Designing a minibinder against Sphingobacterium isoaspartyl peptidase

A tryptophan is the landmark of this site on the isoaspartyl peptidase from Sphingobacterium. It sits on a helix that also presents a valine, an isoleucine and a pair of arginines, next to a loop rich in aspartate. Our binder is a helical protein of 82 residues. All structures and binding effects described here come from computation, not from measurement.

The target sequence: MKYSKIALAIHGGAGPDNEFIRANKKQYKDSLQRIANTGYRMLKKGEPAISVVRSVVSMLEDDPLFNAGRGSALNKDGDIEMDAAIMNGADLSAGGVALVTRARNPILLADQVRRHSSHLLLAGVGADNFAVQQHIPTVDCGYFVTEEQRRAWVENAIKQDHDPYAKSGGTVGAVALDQDGNLASTTSTGGTPGKAAGRIGDSCLIGAGCYADNATCAISGTGDGELLMKGLTGYSIAMMIDIRNMPIQEAAEQVIKNNKWEGDIGIIGIDGDGELAIYFNSQRMHRAWVDKYGKSEVHIY

The starting binder: GRRRRLDDFYDELLDLYYEFFDDFDDDDDEDLRELRETLRRVLRFFFKYGGSFSDEQWAEFLKLVKRLMKERLEEIREKRRR

A model of the two together, with the target as the first chain:
Amino acid sequence: MKYSKIALAIHGGAGPDNEFIRANKKQYKDSLQRIANTGYRMLKKGEPAISVVRSVVSMLEDDPLFNAGRGSALNKDGDIEMDAAIMNGADLSAGGVALVTRARNPILLADQVRRHSSHLLLAGVGADNFAVQQHIPTVDCGYFVTEEQRRAWVENAIKQDHDPYAKSGGTVGAVALDQDGNLASTTSTGGTPGKAAGRIGDSCLIGAGCYADNATCAISGTGDGELLMKGLTGYSIAMMIDIRNMPIQEAAEQVIKNNKWEGDIGIIGIDGDGELAIYFNSQRMHRAWVDKYGKSEVHIY
Amino acid sequence: GRRRRLDDFYDELLDLYYEFFDDFDDDDDEDLRELRETLRRVLRFFFKYGGSFSDEQWAEFLKLVKRLMKERLEEIREKRRR
């Protein structure tokens, strides 16, 4: 008998609310629901968690609503620099990329690093060259830049206002538990809008914004990347489960509430029993999931 | 083409600047230096992404940049009068 043990959660990022989000709530919810349902159907067909989380994050990267792949934030110079990571809970294999500019789907490139290199993380020109070597689809940099991003960048550059979209950038991510009991995690981002060139956040760093281990949990994080990096948010949650035998939701709340710095942190997670963790301290976190009972939910606030 | 559009755009921004101030290159005002750097970044942005703009997108973008620049120049002039 196949079991209802499978579960999936995705996020589209934590951060401040704004007028664009409020004006497009339906579009956000429709996209999140469609992508979560697609991932859940893949899990029901018996696809492995690592394949499912890779696919749903690539779909989020293709969606211009989210800050990853197409729709990525622009750095201070008006350039695209993207970070991504993937981790397989079954064998602890992982791959990441930072500051990539050409891969249509940075998460697919991160998976090539995991599968086809002796390294965990590649960055910059080297990672872009690896995409060509691995035949990962590449696009012109203009592909990633939407009209809303162009407008926002120019307004910020000329007006020199306080940025209405705080330091908390958007991000996309996914966690899943498959029919074989394996966990996996993916995280991908364009980073903080207006960031300095060369700034790398948590999303490509295993143990910070992306973590998966069948013995503990799968975690995908979002928010102020520097905070998730300093706190090693993903690994800290895993250690609360492993060492303290803490339920995953309580572990997530404990780690985020005990954060020593002010700022936004959000996570989605799943443990080996299919228990979900959803926690954020920001004004919103785009999120959707299908739990181990098959119940589907989609939220922004 | 693209080069001519960019030259025309630059000339329009320069004309707008001279409605407010006399000396574009030699003014040591910190706010004006920052504005000049910003305009260079905007021009570089056009070089990089302008090929993906439709004529309508180009026109809308030019209108936006001119409006924002005028607002910024007015702000700087008001600040210097104090």
């Amino acid at each position: 008998m196949k079991y209802s043990k499978i579960a999936l959660a995705i996020h589209g990022g934590a951060g401040p609310d704004n007028e664009f989000i409020r004006a497009n709530k339906k579009q956000y919810k429709d996209s999140l629901q469609r992508i979560a349902n697609t991932g859940y159907r893949m899990l029901k067909k018996g696809e492995p968690a690592i394949s499912v989380v890779r696919s749903v994050v690539s779909m989020l990267e293709d969606d211009p609503l989210f800050n990853a792949g197409r729709g990525s934030a622009l750095n201070k110079d008006g350039d695209i620099e993207m970070d991504a990571a993937i981790m397989n809970g079954a064998d602890l294999s992982a791959g990441g990329v930072a500051l990539v500019t050409r891969a249509r789907n940075p998460i697919l490139l991160a998976d090539q690093v995991r599968r086809h290199s002796s390294h965990l993380l590649l960055a910059g020109v080297g990672a872009d060259n690896f995409a060509v070597q691995q035949h990962i689809p590449t696009v012109d940099c203009g592909y990633f830049v939407t009209e809303e991003q162009r407008r926002a960048w120019v307004e910020n550059a000329i007006k020199q206002d306080h940025d209405p979209y705080a330091k908390s950038g958007g991000t996309v991510g996914a966690v899943a538990l498959d029919q074989d009991g394996n966990l996996a995690s993916t995280t991908s981002t364009g980073g903080t809008p207006g960031k300095a060139a060369g700034r790398i956040g948590d999303s490509c760093l295993i143990g910070a914004g992306c973590y998966a281990d069948n013995a503990t949990c799968a975690i995908s994080g979002t928010g102020d990347g520097e905070l998730l990096m300093k706190g090693l948010t993903g690994y800290s949650i895993a250690m609360m489960i492993d060492i303290r035998n803490m339920p995953i939701q309580e572990a997530a709340e404990q780690v985020i509430k005990n954060n020593k710095w002010e700022g936004d942190i959000g996570i989605i997670g799943i443990d080996g029993d299919g228990e979900l963790a959803i926690y954020f301290n920001s004004q919103r976190m785009h999120r959707a999931w299908v739990d181990k009972y098959g119940k589907s939910e989609v939220h922004i606030y | 083409g693209r080069r001519r559009r960019l030259d025309d755009f630059y000339d329009e921004l320069l004309d707008l600047y001279y409605e407010f101030f006399d000396d574009f290159d030699d003014d040591d005002d910190e706010d004006l230096r920052e504005l000049r750097e910003t305009l260079r970044r905007v021009l570089r942005f056009f070089f990089k992404y302008g090929g993906s703009f439709s004529d309508e997108q180009w026109a809308e973008f030019l209108k936006l940049v001119k409006r924002l620049m005028k607002e910024r120049l007015e702000e700087i002039r008001e600040k210097r009068r104090r």

The binder starts with its second helix across the target's W153, which R41 and F45 both touch, while K48 and Y49 reach the target's loop at G78 and D79. From the third helix, F61, L64, V65 and L68 lie along the target between R150 and K159. Each variant is made from the running best and compared with it, and substitutions always refer to the binder.

1. With L64->Q, in the third helix, the binder is predicted to bind more tightly. Leucine simply rests against the target's R151. Glutamine keeps that contact, adds a hydrogen bond to the R151 backbone and reaches V154. An amide probably suits this partly polar spot because it can both pack and hydrogen-bond. This variant becomes the running best.

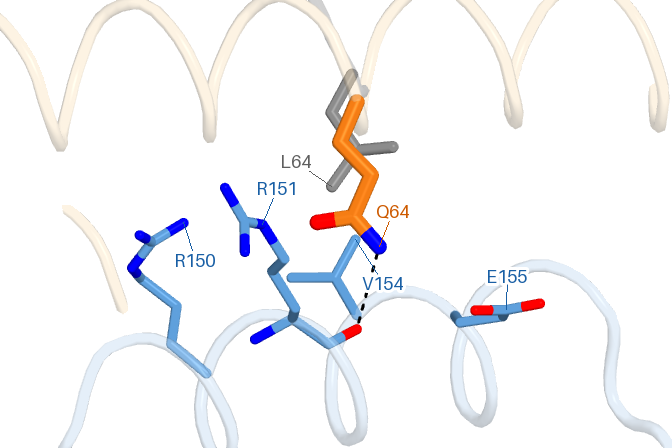
L64->Q beside the target's R150, R151, V154 and E155, with the old side chain in gray, the new one in orange and target residues in blue. These views use one predicted model apiece and draw its polar contacts as dashes; some don't hold up in repeat predictions, and the text doesn't count them.

2. F61->Y + R72->V is predicted to bind far more weakly. In the running best, the F61 ring lies against the target's R150 and V154, and R72, farther along the third helix, only grazes I158 and Q160. The variant has no reliable docked arrangement, so we cannot read its new contacts. A tyrosine hydroxyl may be hard to accommodate at 61, but either substitution could be responsible. Both are dropped.

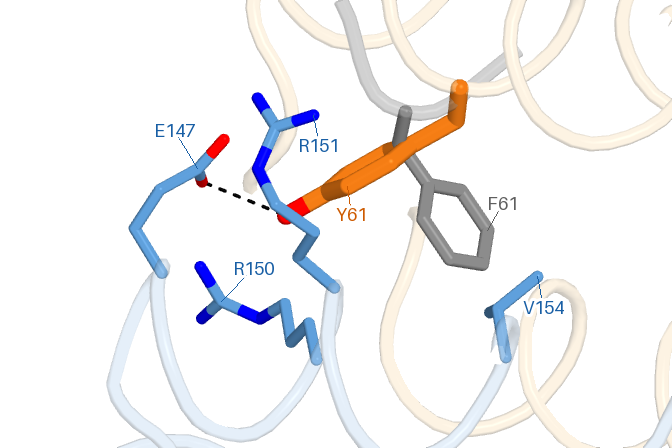
F61->Y with the target's E147, R150, R151 and V154.

3. Weaker binding is predicted for F61->I + E71->D, both in the third helix. Isoleucine still meets the target's R150 but loses V154, which the binder's F46 now touches. Shortening E71 removes a faint contact with the target's K159. A compact, branched side chain plausibly covers less than the flat ring does, although the effects of the two substitutions cannot be separated. We keep neither.

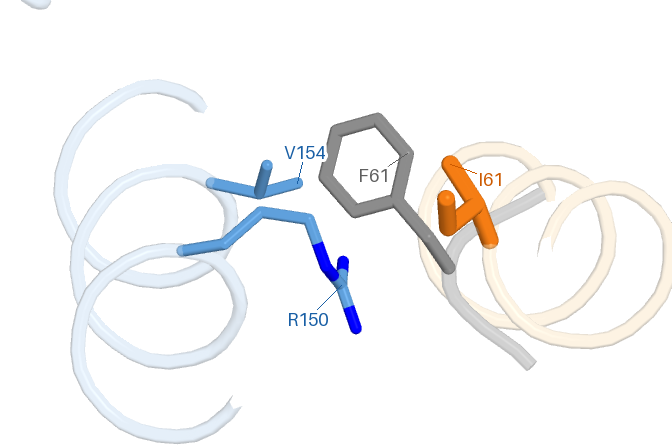
F61->I with the target's R150 and V154.

4. F45->L, in the second helix, is predicted to bind more weakly. Phenylalanine spans the target's L74, G78, R150 and W153, bridging loop and helix. Leucine retains only G78 and W153, and the binder's K48 also loses its contact with the target's C141. Both side chains are hydrophobic, so the likely difference is the breadth of the aromatic ring. F45 stays.

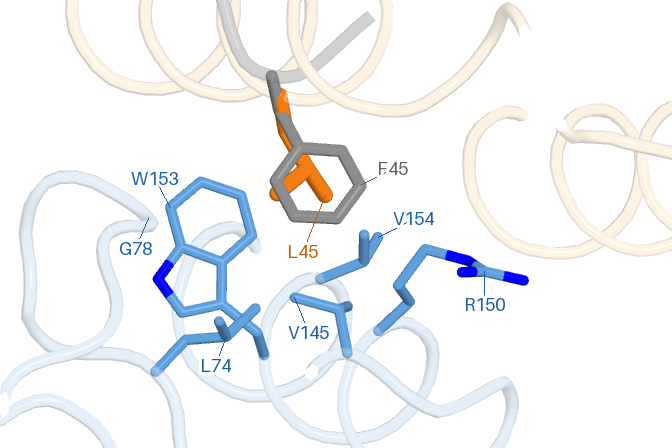
F45->L among the target's L74, G78, V145, R150, W153 and V154.

5. For F53->Q, in the loop between the second and third helices, predicted binding is about the same. Phenylalanine leans on the target's V145 and R150, whereas glutamine only brushes them. Elsewhere, the binder's M69 gains the target's I158, and its R41 comes near the target's similarly charged K76. Either this ring contributes little or other shifts offset its loss. The running best is unchanged.

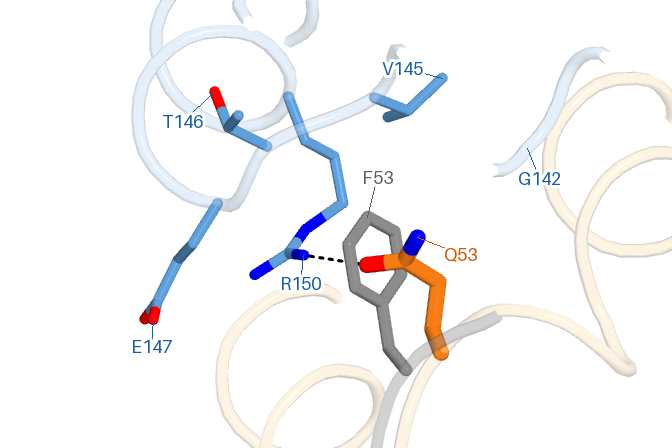
F53->Q near the target's G142, V145, T146, E147 and R150.

6. The variant V65->T is predicted to bind more weakly. From the third helix, valine presses on the target's I158, while threonine makes only glancing contact with I158 and V154. The shapes are similar, but a hydroxyl replaces a methyl, probably a poor trade against these nonpolar neighbours. A new hydrogen bond from the binder's R72 to the target's Q160 does not rescue the variant, and we set it aside.

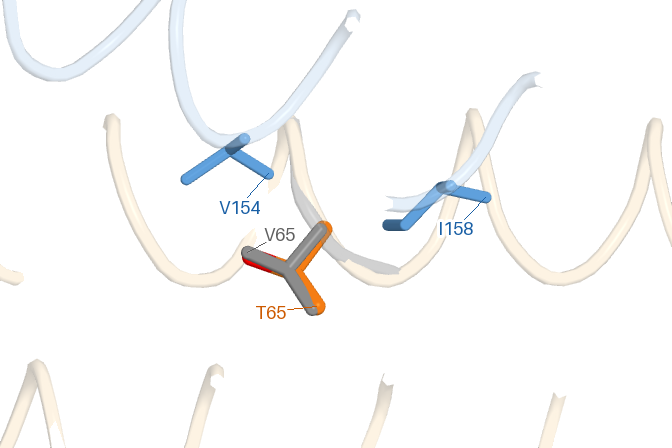
V65->T facing the target's V154 and I158.

7. At the same position, V65->M is predicted to bind far more weakly. Valine's contact with the target's I158 gives way to a complex too uncertain to interpret. Methionine is nonpolar but longer, so crowding is a reasonable guess. Together with threonine, it suggests that this position needs a side chain that is both small and hydrophobic. Valine remains.

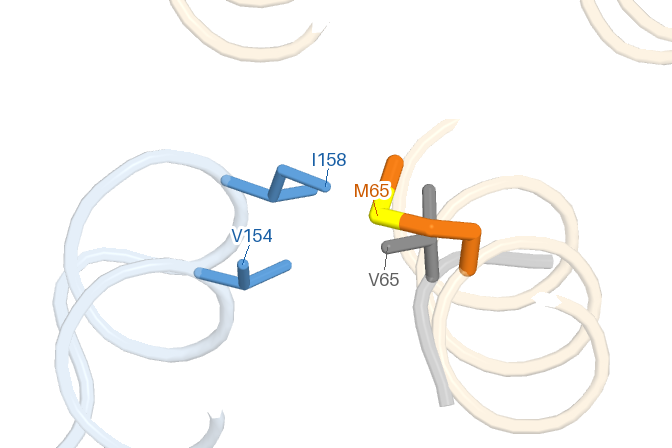
V65->M facing the target's V154 and I158.

8. Tighter binding is predicted for V42->I, in the second helix. Valine touches the target's W153, and isoleucine, one carbon larger, extends to I158 as well, apparently filling space between them. The binder's D31, E34 and L35 also pick up contacts around the target's I158 and Q160, while its F53 and L68 let go of R150 and K159, respectively. This is the new running best.

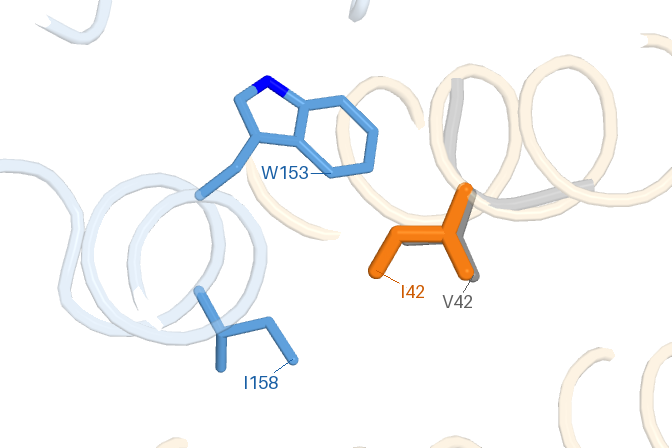
V42->I with the target's W153 and I158.

9. L62->V + M69->G, both in the third helix, is predicted to bind more tightly. Position 62 has no lasting target contact with either side chain. M69 rests on the target's I158, which glycine scarcely reaches, and the binder's L35 and L68 lose contact with I158 and V154, respectively. These contacts do not explain the gain, and we cannot assign it to either substitution. Both go into the running best.

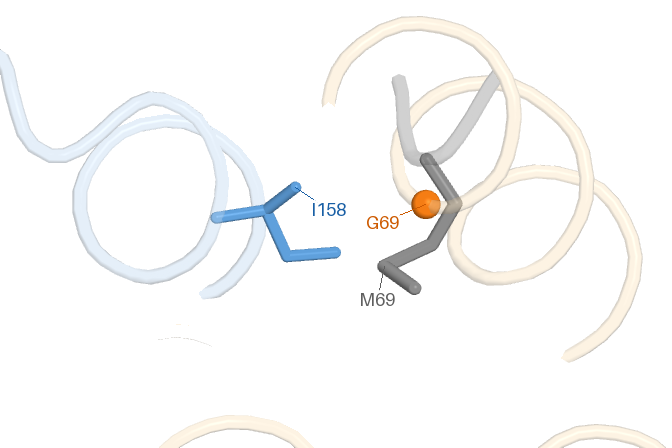
M69->G beside the target's I158.

10. Much weaker binding is predicted for E34->W + Q64->I. Beforehand, E34 in the second helix touches the target's Q160, while Q64 hydrogen-bonds to R150 and the R151 backbone and lies against R151 and V154. Afterwards, no dependable binding geometry emerges. Isoleucine cannot make those side-chain hydrogen bonds, which fits the earlier preference for glutamine over leucine, but the bulky tryptophan could also be at fault. Neither is retained.

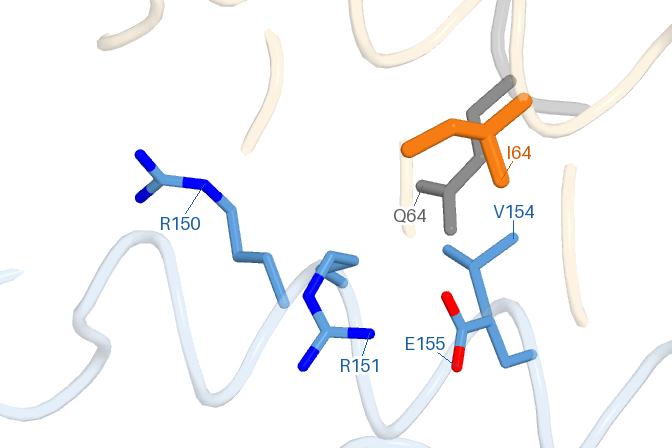
Q64->I with the target's R150, R151, V154 and E155.

11. D29->N leaves predicted binding essentially unchanged. This residue sits in the loop before the second helix, and neither aspartate nor asparagine holds a contact with the target. Removing a charge away from the interface seems to matter little here, and the running best keeps D29.

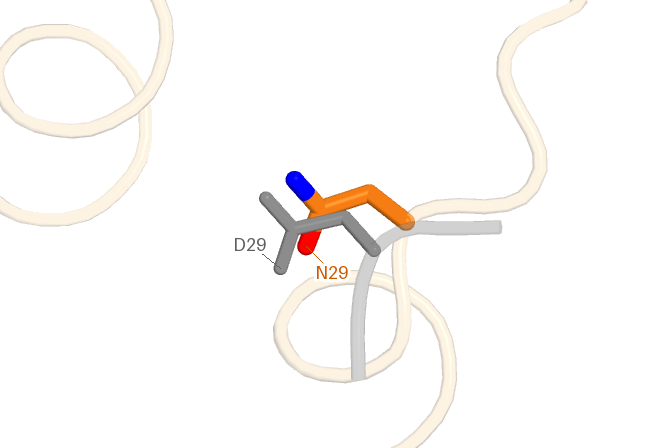
D29->N, with no target residue close enough to be drawn.

12. With I42->L, the binder is predicted to bind more weakly. Isoleucine touches both W153 and I158 on the target, but leucine keeps only I158. The binder's T38 and F53 also lose A157 and V145, respectively, although its R41 gains a hydrogen bond to the target's K76 backbone. The two side chains are isomers, so shape is the likely cause: of valine, leucine and isoleucine, only the last spans both partners. I42 stays.

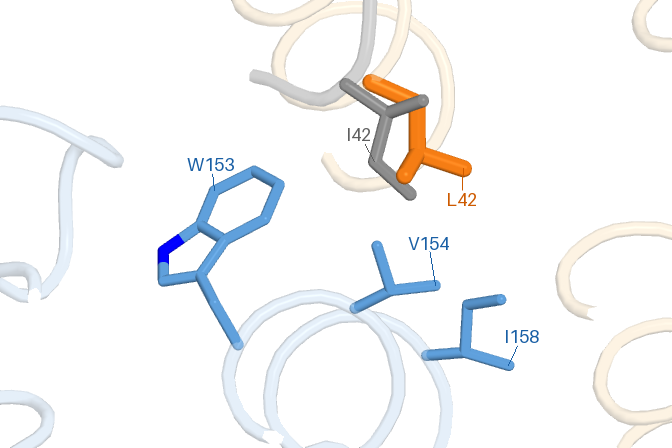
I42->L with the target's W153, V154 and I158.

13. L68->M, in the third helix, is predicted to bind about as tightly as the running best. Methionine preserves leucine's contacts with the target's E155 and I158 and adds K159, while the binder's E34 slips off the target's Q160. This position seems to have room for either nonpolar side chain. We continue with leucine.

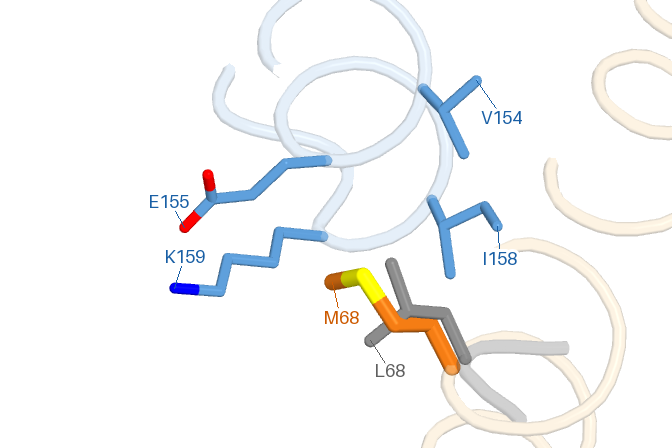
L68->M near the target's V154, E155, I158 and K159.

14. The pair D31->E + W58->L is predicted to bind more tightly. D31, in the second helix, just grazes the target's Q160, and glutamate makes no persistent contact. Position 58, in the third helix, makes none before or after. The differences appear elsewhere: the binder's F45 gains the target's V145, F53 gains E147, and Y49 moves its hydrogen bond from the G78 backbone to D79. The binder's E34 loses the target's Q160, and T38 loses a hydrogen bond to the A157 backbone. The binder may be settling differently, though we cannot tell which substitution is responsible. Both enter the running best.

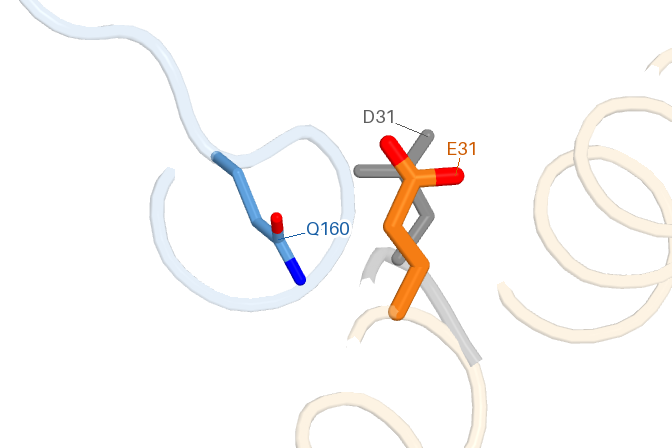
D31->E near the target's Q160.

15. Little changes in predicted binding with T38->A, in the second helix. Threonine touches the target's A157 and I158, and alanine only A157. The binder's R41 trades its salt bridge with the target's D77 for a hydrogen bond to the K76 backbone, and its E31 gains a backbone hydrogen bond to Q160. Threonine's extra reach appears dispensable, but alanine offers no advantage, so T38 remains.

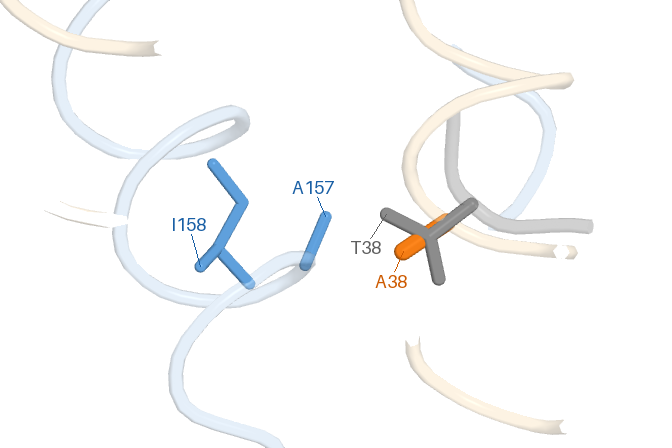
T38->A with the target's A157 and I158.

16. D22->G + E60->D is predicted to bind more weakly. Position 22, in the first helix, stays clear of the target. In the third helix, E60 only skims the target's E147, whereas aspartate forms salt bridges with R150 and R151 but also lies close to the negative charge of E147. The binder's F53 loses E147 too. Repulsion may offset the salt bridges, or glycine may destabilize the first helix. Both substitutions are discarded.

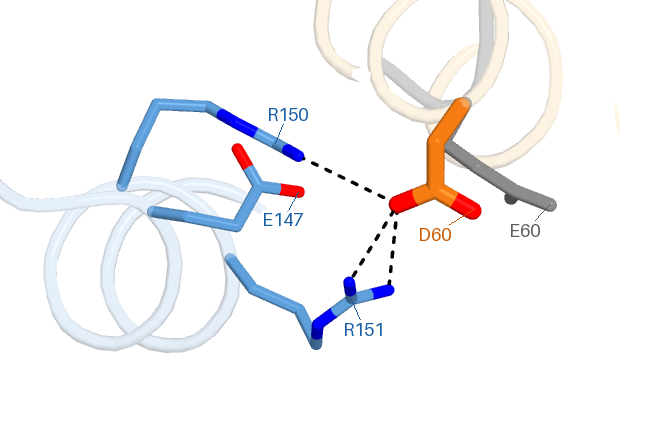
E60->D with the target's E147, R150 and R151.

The best design overall is variant 14, carrying D31->E + V42->I + W58->L + L62->V + Q at 64 from L64->Q + M69->G. It is predicted to bind far more tightly than the starting binder, and its interface is modelled with confidence.

The final sequence: GRRRRLDDFYDELLDLYYEFFDDFDDDDDEELRELRETLRRILRFFFKYGGSFSDEQLAEFVKQVKRLGKERLEEIREKRRR

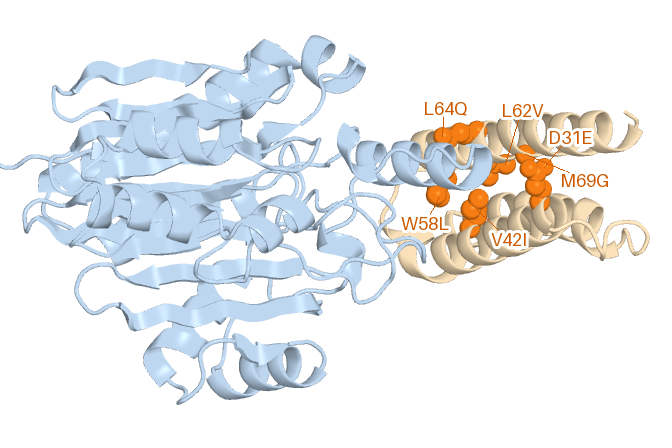
The final complex, with the target in pale blue, the binder in pale orange and side chains that differ from the start as orange spheres.

So what does this target want? The predictions favor well-fitted hydrophobic side chains around its W153, V154 and I158: a broad ring at binder position 45, isoleucine at 42 and a small nonpolar valine at 65. At 64 they favor glutamine, which hydrogen-bonds to the target's R150 and R151 backbone. Phenylalanine at 61 is worth keeping, though it is only ever changed alongside another residue. The binder's R41, R44, K48 and Y49 supply salt bridges and hydrogen bonds to the target's D77 and D79, but their importance is untested. Positions 29, 38, 53 and 68 tolerate the replacements tried.

The predictions argue against leucine at 42 or 45, and against a polar or longer side chain at 65. They also caution against judging a variant by its new salt bridges alone, particularly where the target's E147 lies beside its arginines.